The target is thioredoxin 1 from Clostridiaceae.

Target sequence: MLELNKDNFEAEVVQSEKPVFVDFWGDKCEICKELMPGVHGLEEKYADKIKFASLNIGAARRLAISQRVLGLPTMIIYKGGEKVATITPDKISSLDDVENFIKGFCDTL

Starting minibinder sequence: PSAKEINAALRLEILELLDEYGEKKDMPIMDRVRTQALSNRQLRKILKIVRKIAAKNKAKQLAAHQ

The predicted pose of the binder on its target:
């Protein structure tokens, strides 16, 4: 899974031809780390439709704030350089919630 | 504004103040706000503390530039 930072976010997310799913996480977020293996498995399943990336907010605090990532985990889908969907921590109880979020978007393609 | 919108606004102000004016010792507050389910009452209490931190650190930053 591609690791984002402030230096590659523009090229990999904003200028991407494919939609981009971004998993915003942090070192102090235990549920983020528990979900990570499952999110990697979802990448294999949906890679033909959506590009997967992750961003450790500890290394990119201002970028995360600019994207309105206020709590963790937060996952955002970008299309054409624009945020088109966001799922927030109150809606993420399991990997199923993450897959439903991704599948729900991919079904609209 | 709804309670959820108020919650987001409180979190945003706390995070912005700590990003701009927080020191290393203040970062556990940021971690708590980002990782915990916190009520609007709890966030208002945290915001009072963070505003005091920001005011003191802003004054210190200004003094260091002079």
């Amino acid at each position: 899974m591609l690791e984002l930072n402030k230096d590659n976010f523009e090229a990999e997310v904003v200028q991407s031809e494919k939609p981009v799913f971004v998993d915003f996480w942090g070192d102090k977020c235990e549920i983020c780390k528990e979900l990570m293996p499952g999110v990697h498995g979802l990448e294999e399943k949906y890679a033909d439709k959506i590009k997967f990336a992750s961003l450790n907010i500890g290394a990119a605090r201002r970028l995360a704030i600019s994207q309105r990532v206020l709590g963790l985990p937060t996952m955002i889908i970008y299309k054409g350089g624009e945020k088109v969907a966001t799922i927030t921590p109150d809606k993420i109880s399991s990997l199923d919630d993450v897959e439903n979020f991704i599948k729900g978007f991919c079904d609209t393609l | 504004p709804s309670a959820k919108e108020i919650n987001a606004a409180l979190r945003l102000e706390i995070l912005e103040l700590l990003d701009e004016y927080g020191e290393k010792k203040d970062m556990p507050i940021m971690d708590r706000v980002r990782t915990q389910a916190l009520s609007n009452r709890q966030l208002r209490k945290i915001l009072k503390i963070v505003r005091k931190i920001a005011a003191k650190n802003k004054a210190k930053q200004l003094a260091a530039h002079q």

All structures and outcomes here are computed predictions, and none has been tested by experiment.

## Step 1: Leu15, Asp19 and Val33

How would the binder edits L15V, D19S and V33T change predicted engagement with the target? They weaken it greatly, leaving no reliable bound pose.

In the starting design, Leu15 on the first helix packs against target Leu70, while Asp19 forms salt bridges with target Arg61 and Arg62 and touches Ile65. Val33, on the second helix, only grazes Leu70. Lost reach or lost charge could be responsible, but the edits cannot be separated. The start remains the working design.

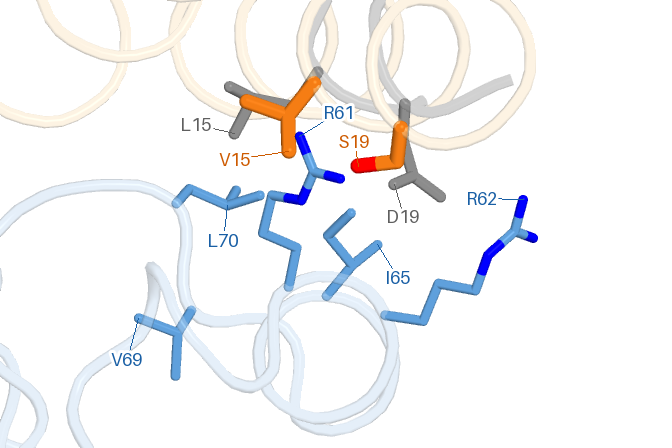
D19S and L15V near target Arg61, Arg62, Ile65 and Leu70, with old side chains gray, new ones orange and target residues blue. Here and below, any dashes link polar atoms that lie close in one sampled model; the text counts only contacts that most of the models share.

## Step 2: Lys4, Glu16 and Asp19

Can K4E, E16R and D19P together be regarded as beneficial? No, they are predicted to be highly detrimental, and the binder finds no convincing placement.

Binder Lys4 pairs with target Asp90, which glutamate would tend to repel. Arg16 brings positive charge near the target's arginines, and proline both removes Asp19's charge and may distort the helix. Any of these could contribute.

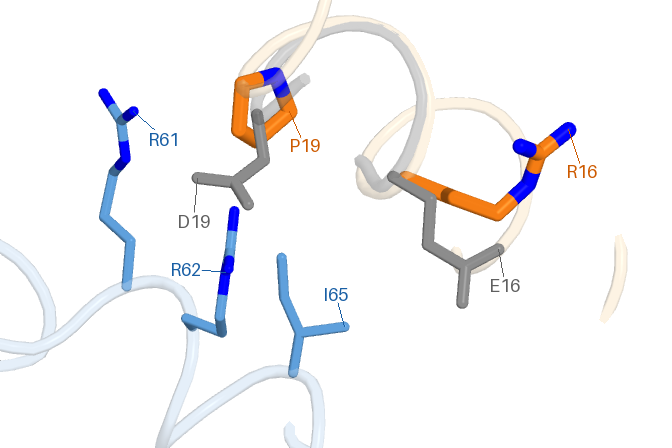
D19P and E16R near target Arg61, Arg62 and Ile65, overlaid on the earlier pose.

## Step 3: Asp31

Does D31E strengthen or weaken the modelled complex? It weakens it sharply, and no dependable pose emerges.

Asp31, on the binder's second helix, rests against target Lys28. Glutamate keeps the charge but is one carbon longer, suggesting that fit matters here and charge alone is insufficient.

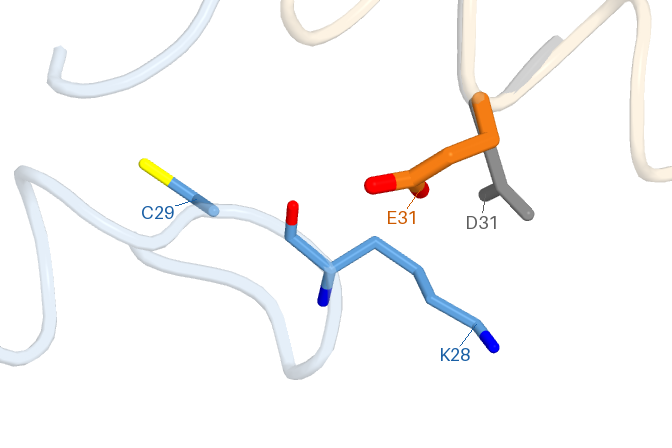
D31E beside target Lys28 and Cys29, overlaid on the earlier pose.

## Step 4: Leu15, Glu16 and Asp31

With a budget only for variants predicted to bind better, does the combination of L15A, E16Y and D31N qualify? It does not; predicted binding falls steeply, and the placement becomes uncertain.

Alanine shortens the side chain facing target Leu70, tyrosine adds bulk where Glu16 skims target Ile65, and asparagine removes the charge beside target Lys28. Their separate effects are unresolved.

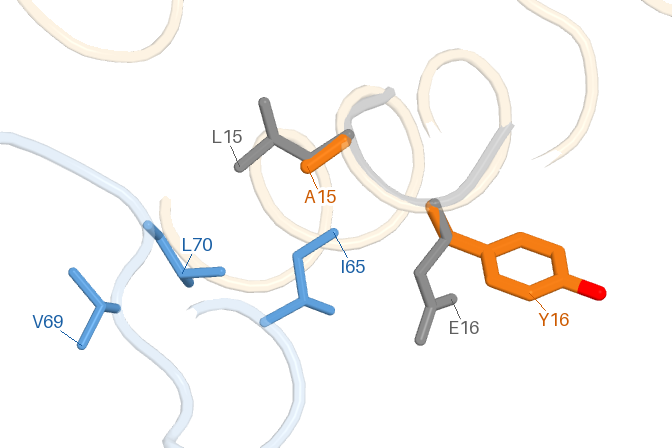
E16Y and L15A near target Ile65, Val69 and Leu70, overlaid on the earlier pose.

## Step 5: Asp31

Is it correct that D31T outperforms the working design? No, it is predicted to underperform badly, with no trustworthy pose.

Threonine is neutral and branches close to the backbone. It may be unable to sit against target Lys28 as aspartate does.

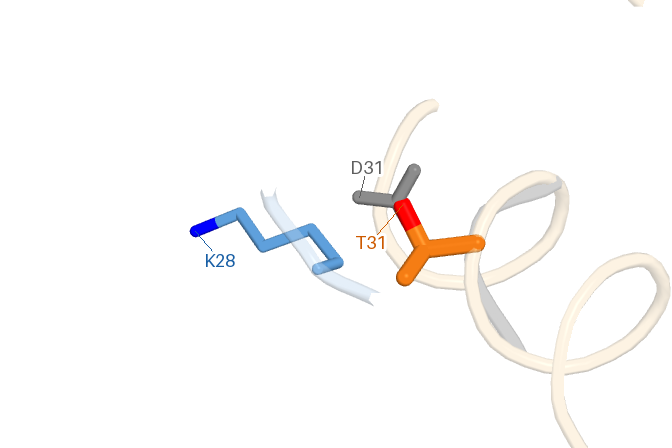
D31T beside target Lys28, overlaid on the earlier pose.

## Step 6: Leu15

Compared with the working design, does L15A alone improve predicted binding? No, binding declines severely, and the model cannot place the binder with confidence.

Leucine reaches target Leu70, whereas alanine's methyl group probably leaves that greasy surface uncovered. This edit alone would be enough to explain step 4.

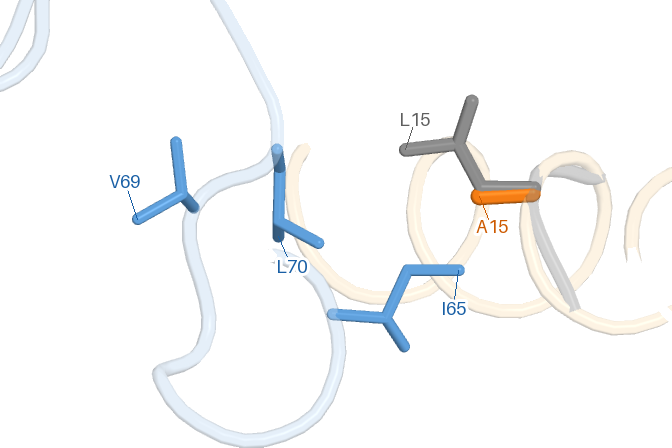
L15A near target Ile65, Val69 and Leu70, overlaid on the earlier pose.

## Step 7: Leu12

How would L12Q change predicted engagement? It weakens it greatly, and the bound arrangement is no longer clear.

Leu12, on the binder's first helix, lies against Arg68 and Leu70 in a target loop. Glutamine's polar amide is probably a poor substitute for that hydrophobic surface.

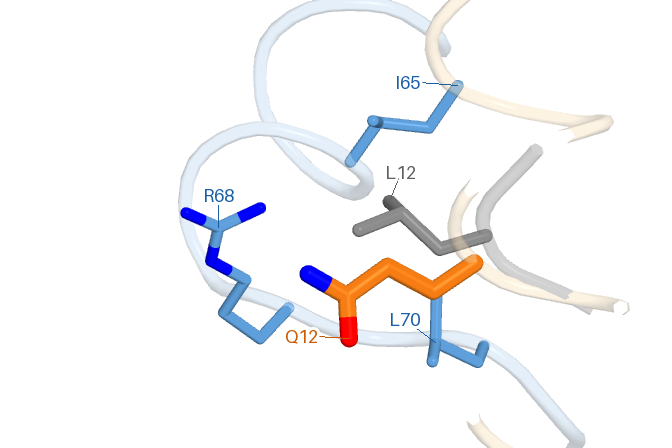
L12Q near target Ile65, Arg68 and Leu70.

## Step 8: Glu16, Met30 and Arg34

Can E16A, M30T and R34W together be regarded as beneficial? Yes, the predicted benefit is large, and this variant becomes the working design.

Binder Arg34 packs against target Ile57 and hydrogen-bonds to the backbone of Val69 and, through its own backbone, to that of Leu72. Tryptophan preserves these interactions and also packs against target Arg61, Ile65, Leu70, Gly71 and Leu72. Its broad ring seems suited to this largely nonpolar site, and its ring NH can still donate a hydrogen bond.

Ala16, like the glutamate, hardly meets target Ile65, and Thr30 gives up most of methionine's contact with target Arg61. Elsewhere, binder Met27 now meets Arg61, Arg11 hydrogen-bonds to the Leu70 backbone, and Asp31 forms a salt bridge with Lys28. The contacts point toward Trp34, but no variant isolates its contribution.

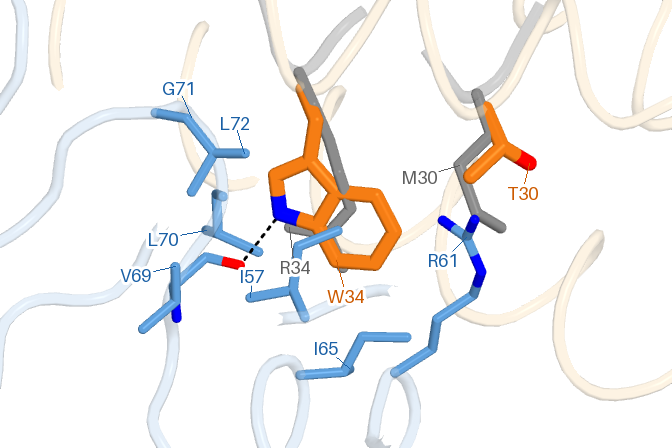
R34W and M30T among target Ile57, Arg61, Ile65 and the Val69 to Leu72 loop.

## Step 9: Ala16

Does A16Q strengthen or weaken the modelled complex? It does neither appreciably, so Ala16 stays.

Both side chains only brush target Ile65, suggesting that this position lies at the rim of the interface.

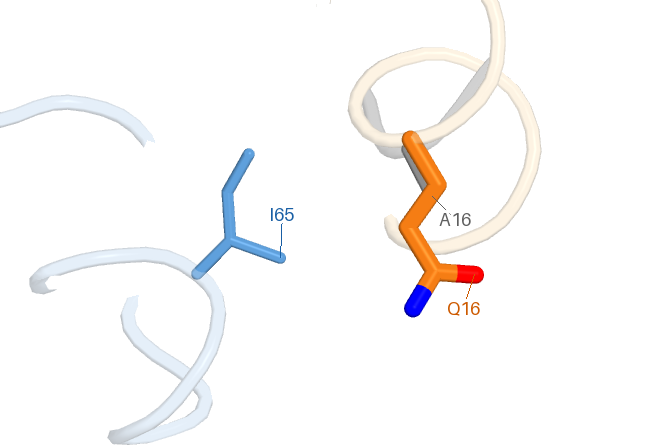
A16Q beside target Ile65.

## Step 10: Arg11, Leu12 and Leu15

If only predicted improvements earn a place in the budget, does the set R11K, L12F and L15F qualify? It does not; predicted binding drops sharply.

Binder Lys11 retains the hydrogen bond and packing with target Leu70. Phe12 adds target Ile65 to leucine's partners, and Phe15 meets Ile65 and Leu70 just as Leu15 does. These contacts do not explain the decline.

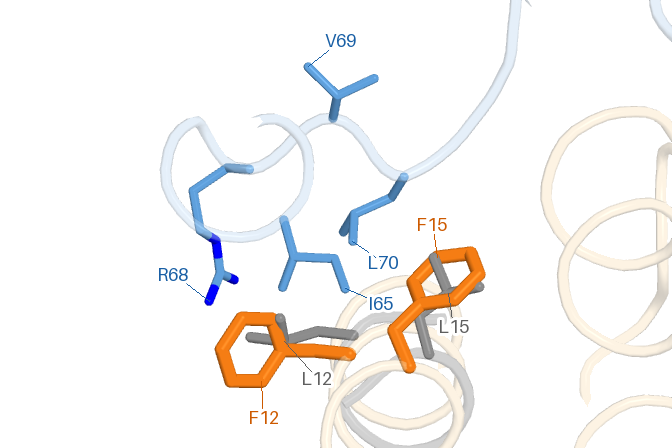
L12F and L15F near target Ile65, Arg68 and Leu70.

## Step 11: Arg11

Is it correct that R11Q outperforms the working design? No, it is predicted to do far worse.

Glutamine still touches target Leu70 but loses arginine's hydrogen bond to that backbone. Binder Leu15 also loses contact with Leu70, and Asp31 loses its salt bridge with target Lys28. Arginine's long reach may help seat the whole binder.

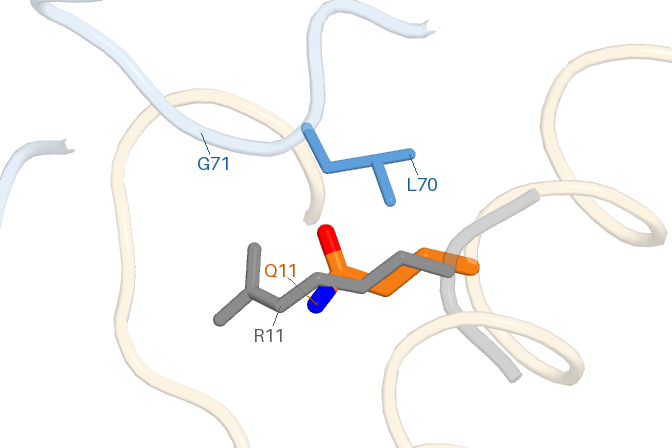
R11Q beside target Leu70 and Gly71.

## Step 12: Ala16, Val33 and Thr35

Do A16S, V33D and T35I improve predicted binding over the working design? No, it declines greatly, with no credible pose.

Binder Ala16 and Val33 make only glancing contacts, while Thr35 sits against target Lys28 and Cys29. Aspartate near the greasy target Leu70 could be costly, as could the bulkier isoleucine, but neither is tested alone.

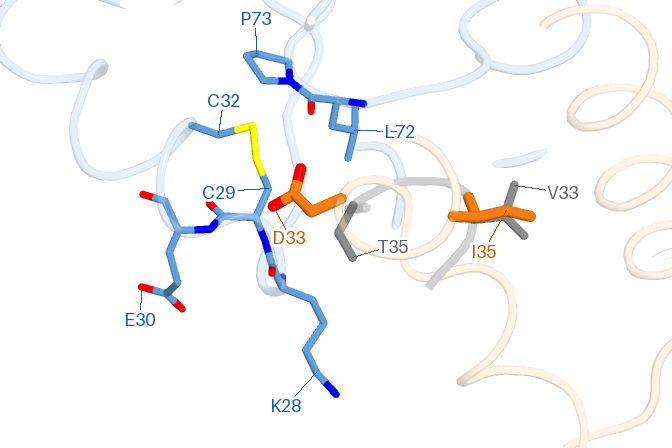
T35I and V33D near target Lys28, Cys29 and Leu72, overlaid on the earlier pose.

## Step 13: Asp31

How would D31S change predicted engagement? It weakens it.

Aspartate packs against target Lys28 and pairs with its charge, while the small, neutral serine scarcely reaches it. Together with the earlier glutamate and threonine results, this suggests that aspartate's particular shape and charge suit the site.

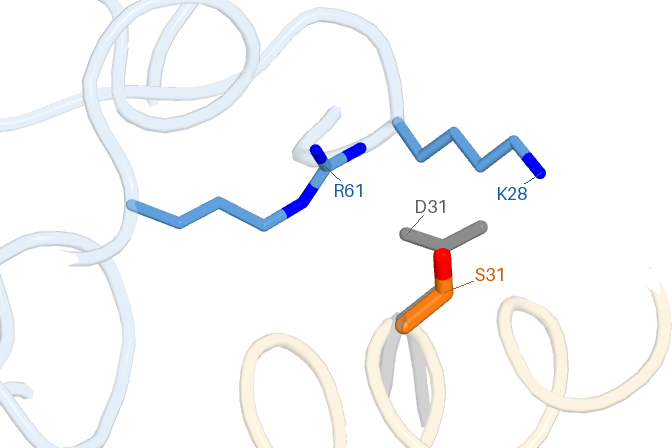
D31S near target Lys28 and Arg61.

## Step 14: Leu12

Can L12Y be regarded as beneficial? No, it is predicted to make little difference, and Leu12 stays.

Tyrosine keeps the packing against target Arg68 and Leu70 and extends it to Ile65. Unlike glutamine, its ring apparently supplies enough nonpolar surface, although the added contact brings no advantage.

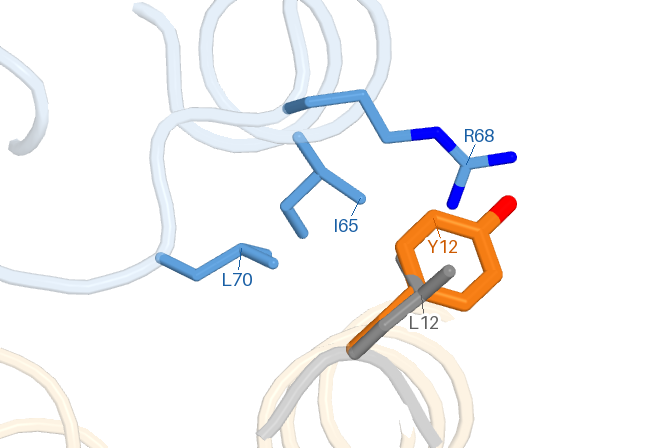
L12Y near target Ile65, Arg68 and Leu70.

## Step 15: Asp19

Does D19F strengthen or weaken the modelled complex? It weakens it.

Like aspartate, phenylalanine touches target Arg62 and Ile65, but it cannot form the salt bridge with Arg62. Binder Met27 also loses contact with target Arg61, hinting that the large ring disturbs the fit nearby.

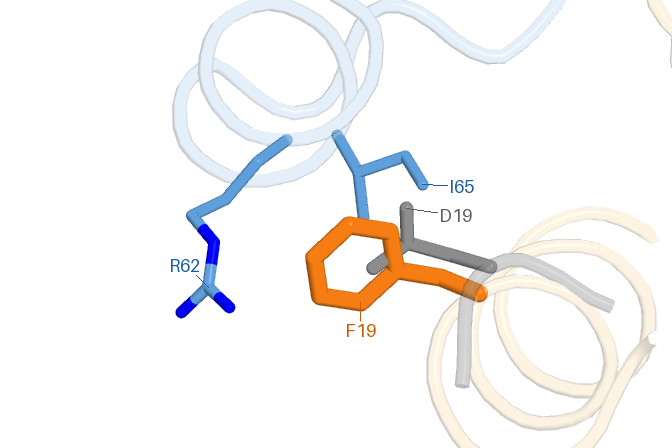
D19F beside target Arg62 and Ile65.

## Step 16: Arg11, Asp31 and Trp34

On a budget reserved for better predicted binders, does the trio R11M, D31Y and W34F qualify? It does not; predicted binding plunges, and no pose is well supported.

Methionine lacks arginine's hydrogen-bond donors for target Leu70, and tyrosine lacks the charge to pair with target Lys28. Phenylalanine is smaller than tryptophan and has no ring NH to offer target Val69. The loss cannot be assigned to any one edit.

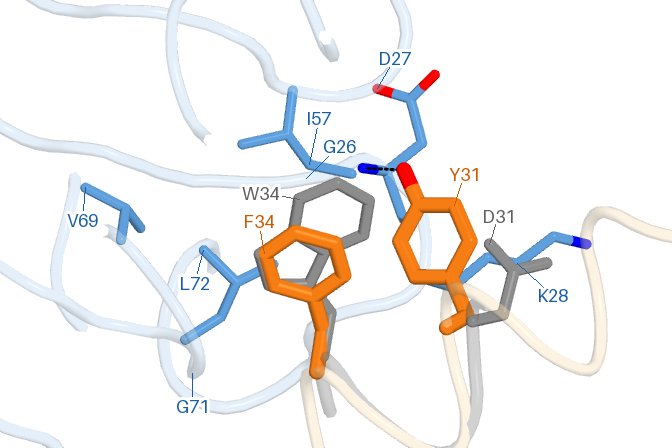
W34F and D31Y near target Lys28, Ile57, Val69 and Leu72.

## Step 17: Arg11

Is it correct that R11L outperforms the working design? No, its predicted binding is much poorer.

Leucine packs against target Leu70, and binder Trp34 gains packing with target Val69, but the hydrogen bond to the Leu70 backbone disappears. As with glutamine, touching the loop seems insufficient.

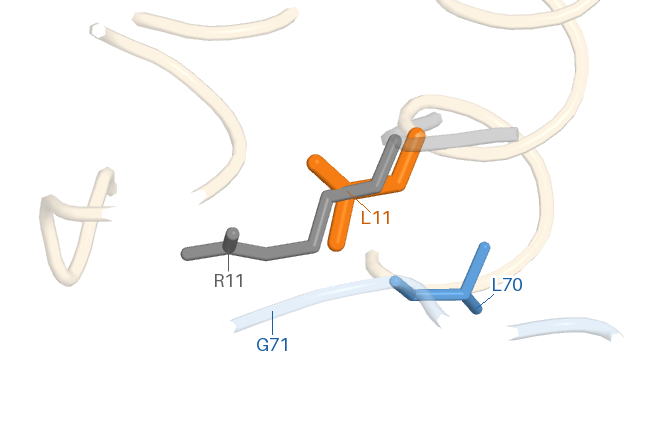
R11L beside target Leu70 and Gly71.

## Step 18: Asp19

Compared with the working design, does D19V improve predicted binding? Yes, it does, and the edit is carried forward.

Valine keeps the packing against target Arg62 and Ile65 and adds Arg61. It cannot form aspartate's salt bridge, but neighboring binder Glu20 now pairs with Arg62. A compact hydrophobic group probably fits against Ile65 and the arginines' carbon stems better than phenylalanine does. The gain comes even though binder Asp31 loses its salt bridge with target Lys28.

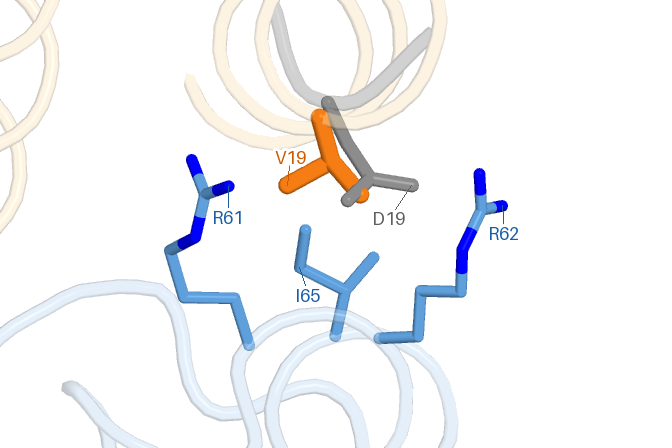
D19V beside target Arg61, Arg62 and Ile65.

## What this target wants

The best design carries E16A, D19V, M30T and R34W. It has a confidently modelled interface and is predicted to bind far better than the start.

Final sequence: PSAKEINAALRLEILALLVEYGEKKDMPITDRVWTQALSNRQLRKILKIVRKIAAKNKAKQLAAHQ

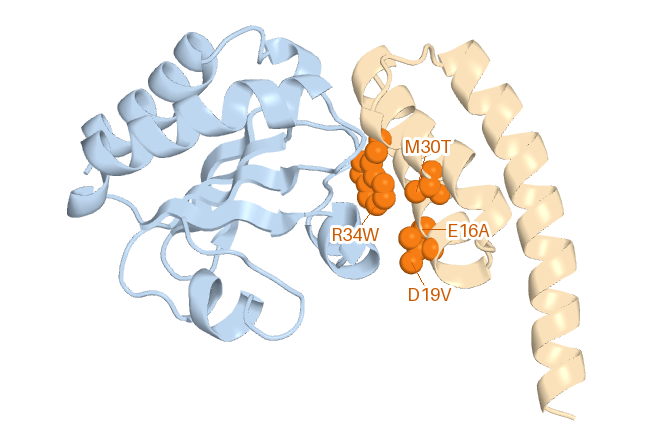
The final complex, with the target pale blue, the binder pale orange and the changed side chains as orange spheres.

The predictions favor hydrophobic coverage of target Ile65 and the loop around Leu70, combined with hydrogen bonds to that loop's backbone. Binder Trp34 supplies both, although it arrives with other edits. Position 11 favors arginine, position 15 leucine, and position 12 a substantial nonpolar surface such as leucine or tyrosine. Position 19 favors compact valine.

Around this core, binder Lys4 and Glu20 pair with target Asp90 and Arg62, Met27 lies against Arg61, and Asp31 and Thr35 meet Lys28. Aspartate is preferred at 31 even when a replacement keeps its charge, whereas position 16 accepts alanine or glutamine.

The predictions argue against glutamine or leucine at 11, glutamine at 12, alanine at 15, phenylalanine at 19, and glutamate, threonine or serine at 31. They favor side chains that fit their site, since added bulk and contact do not reliably help.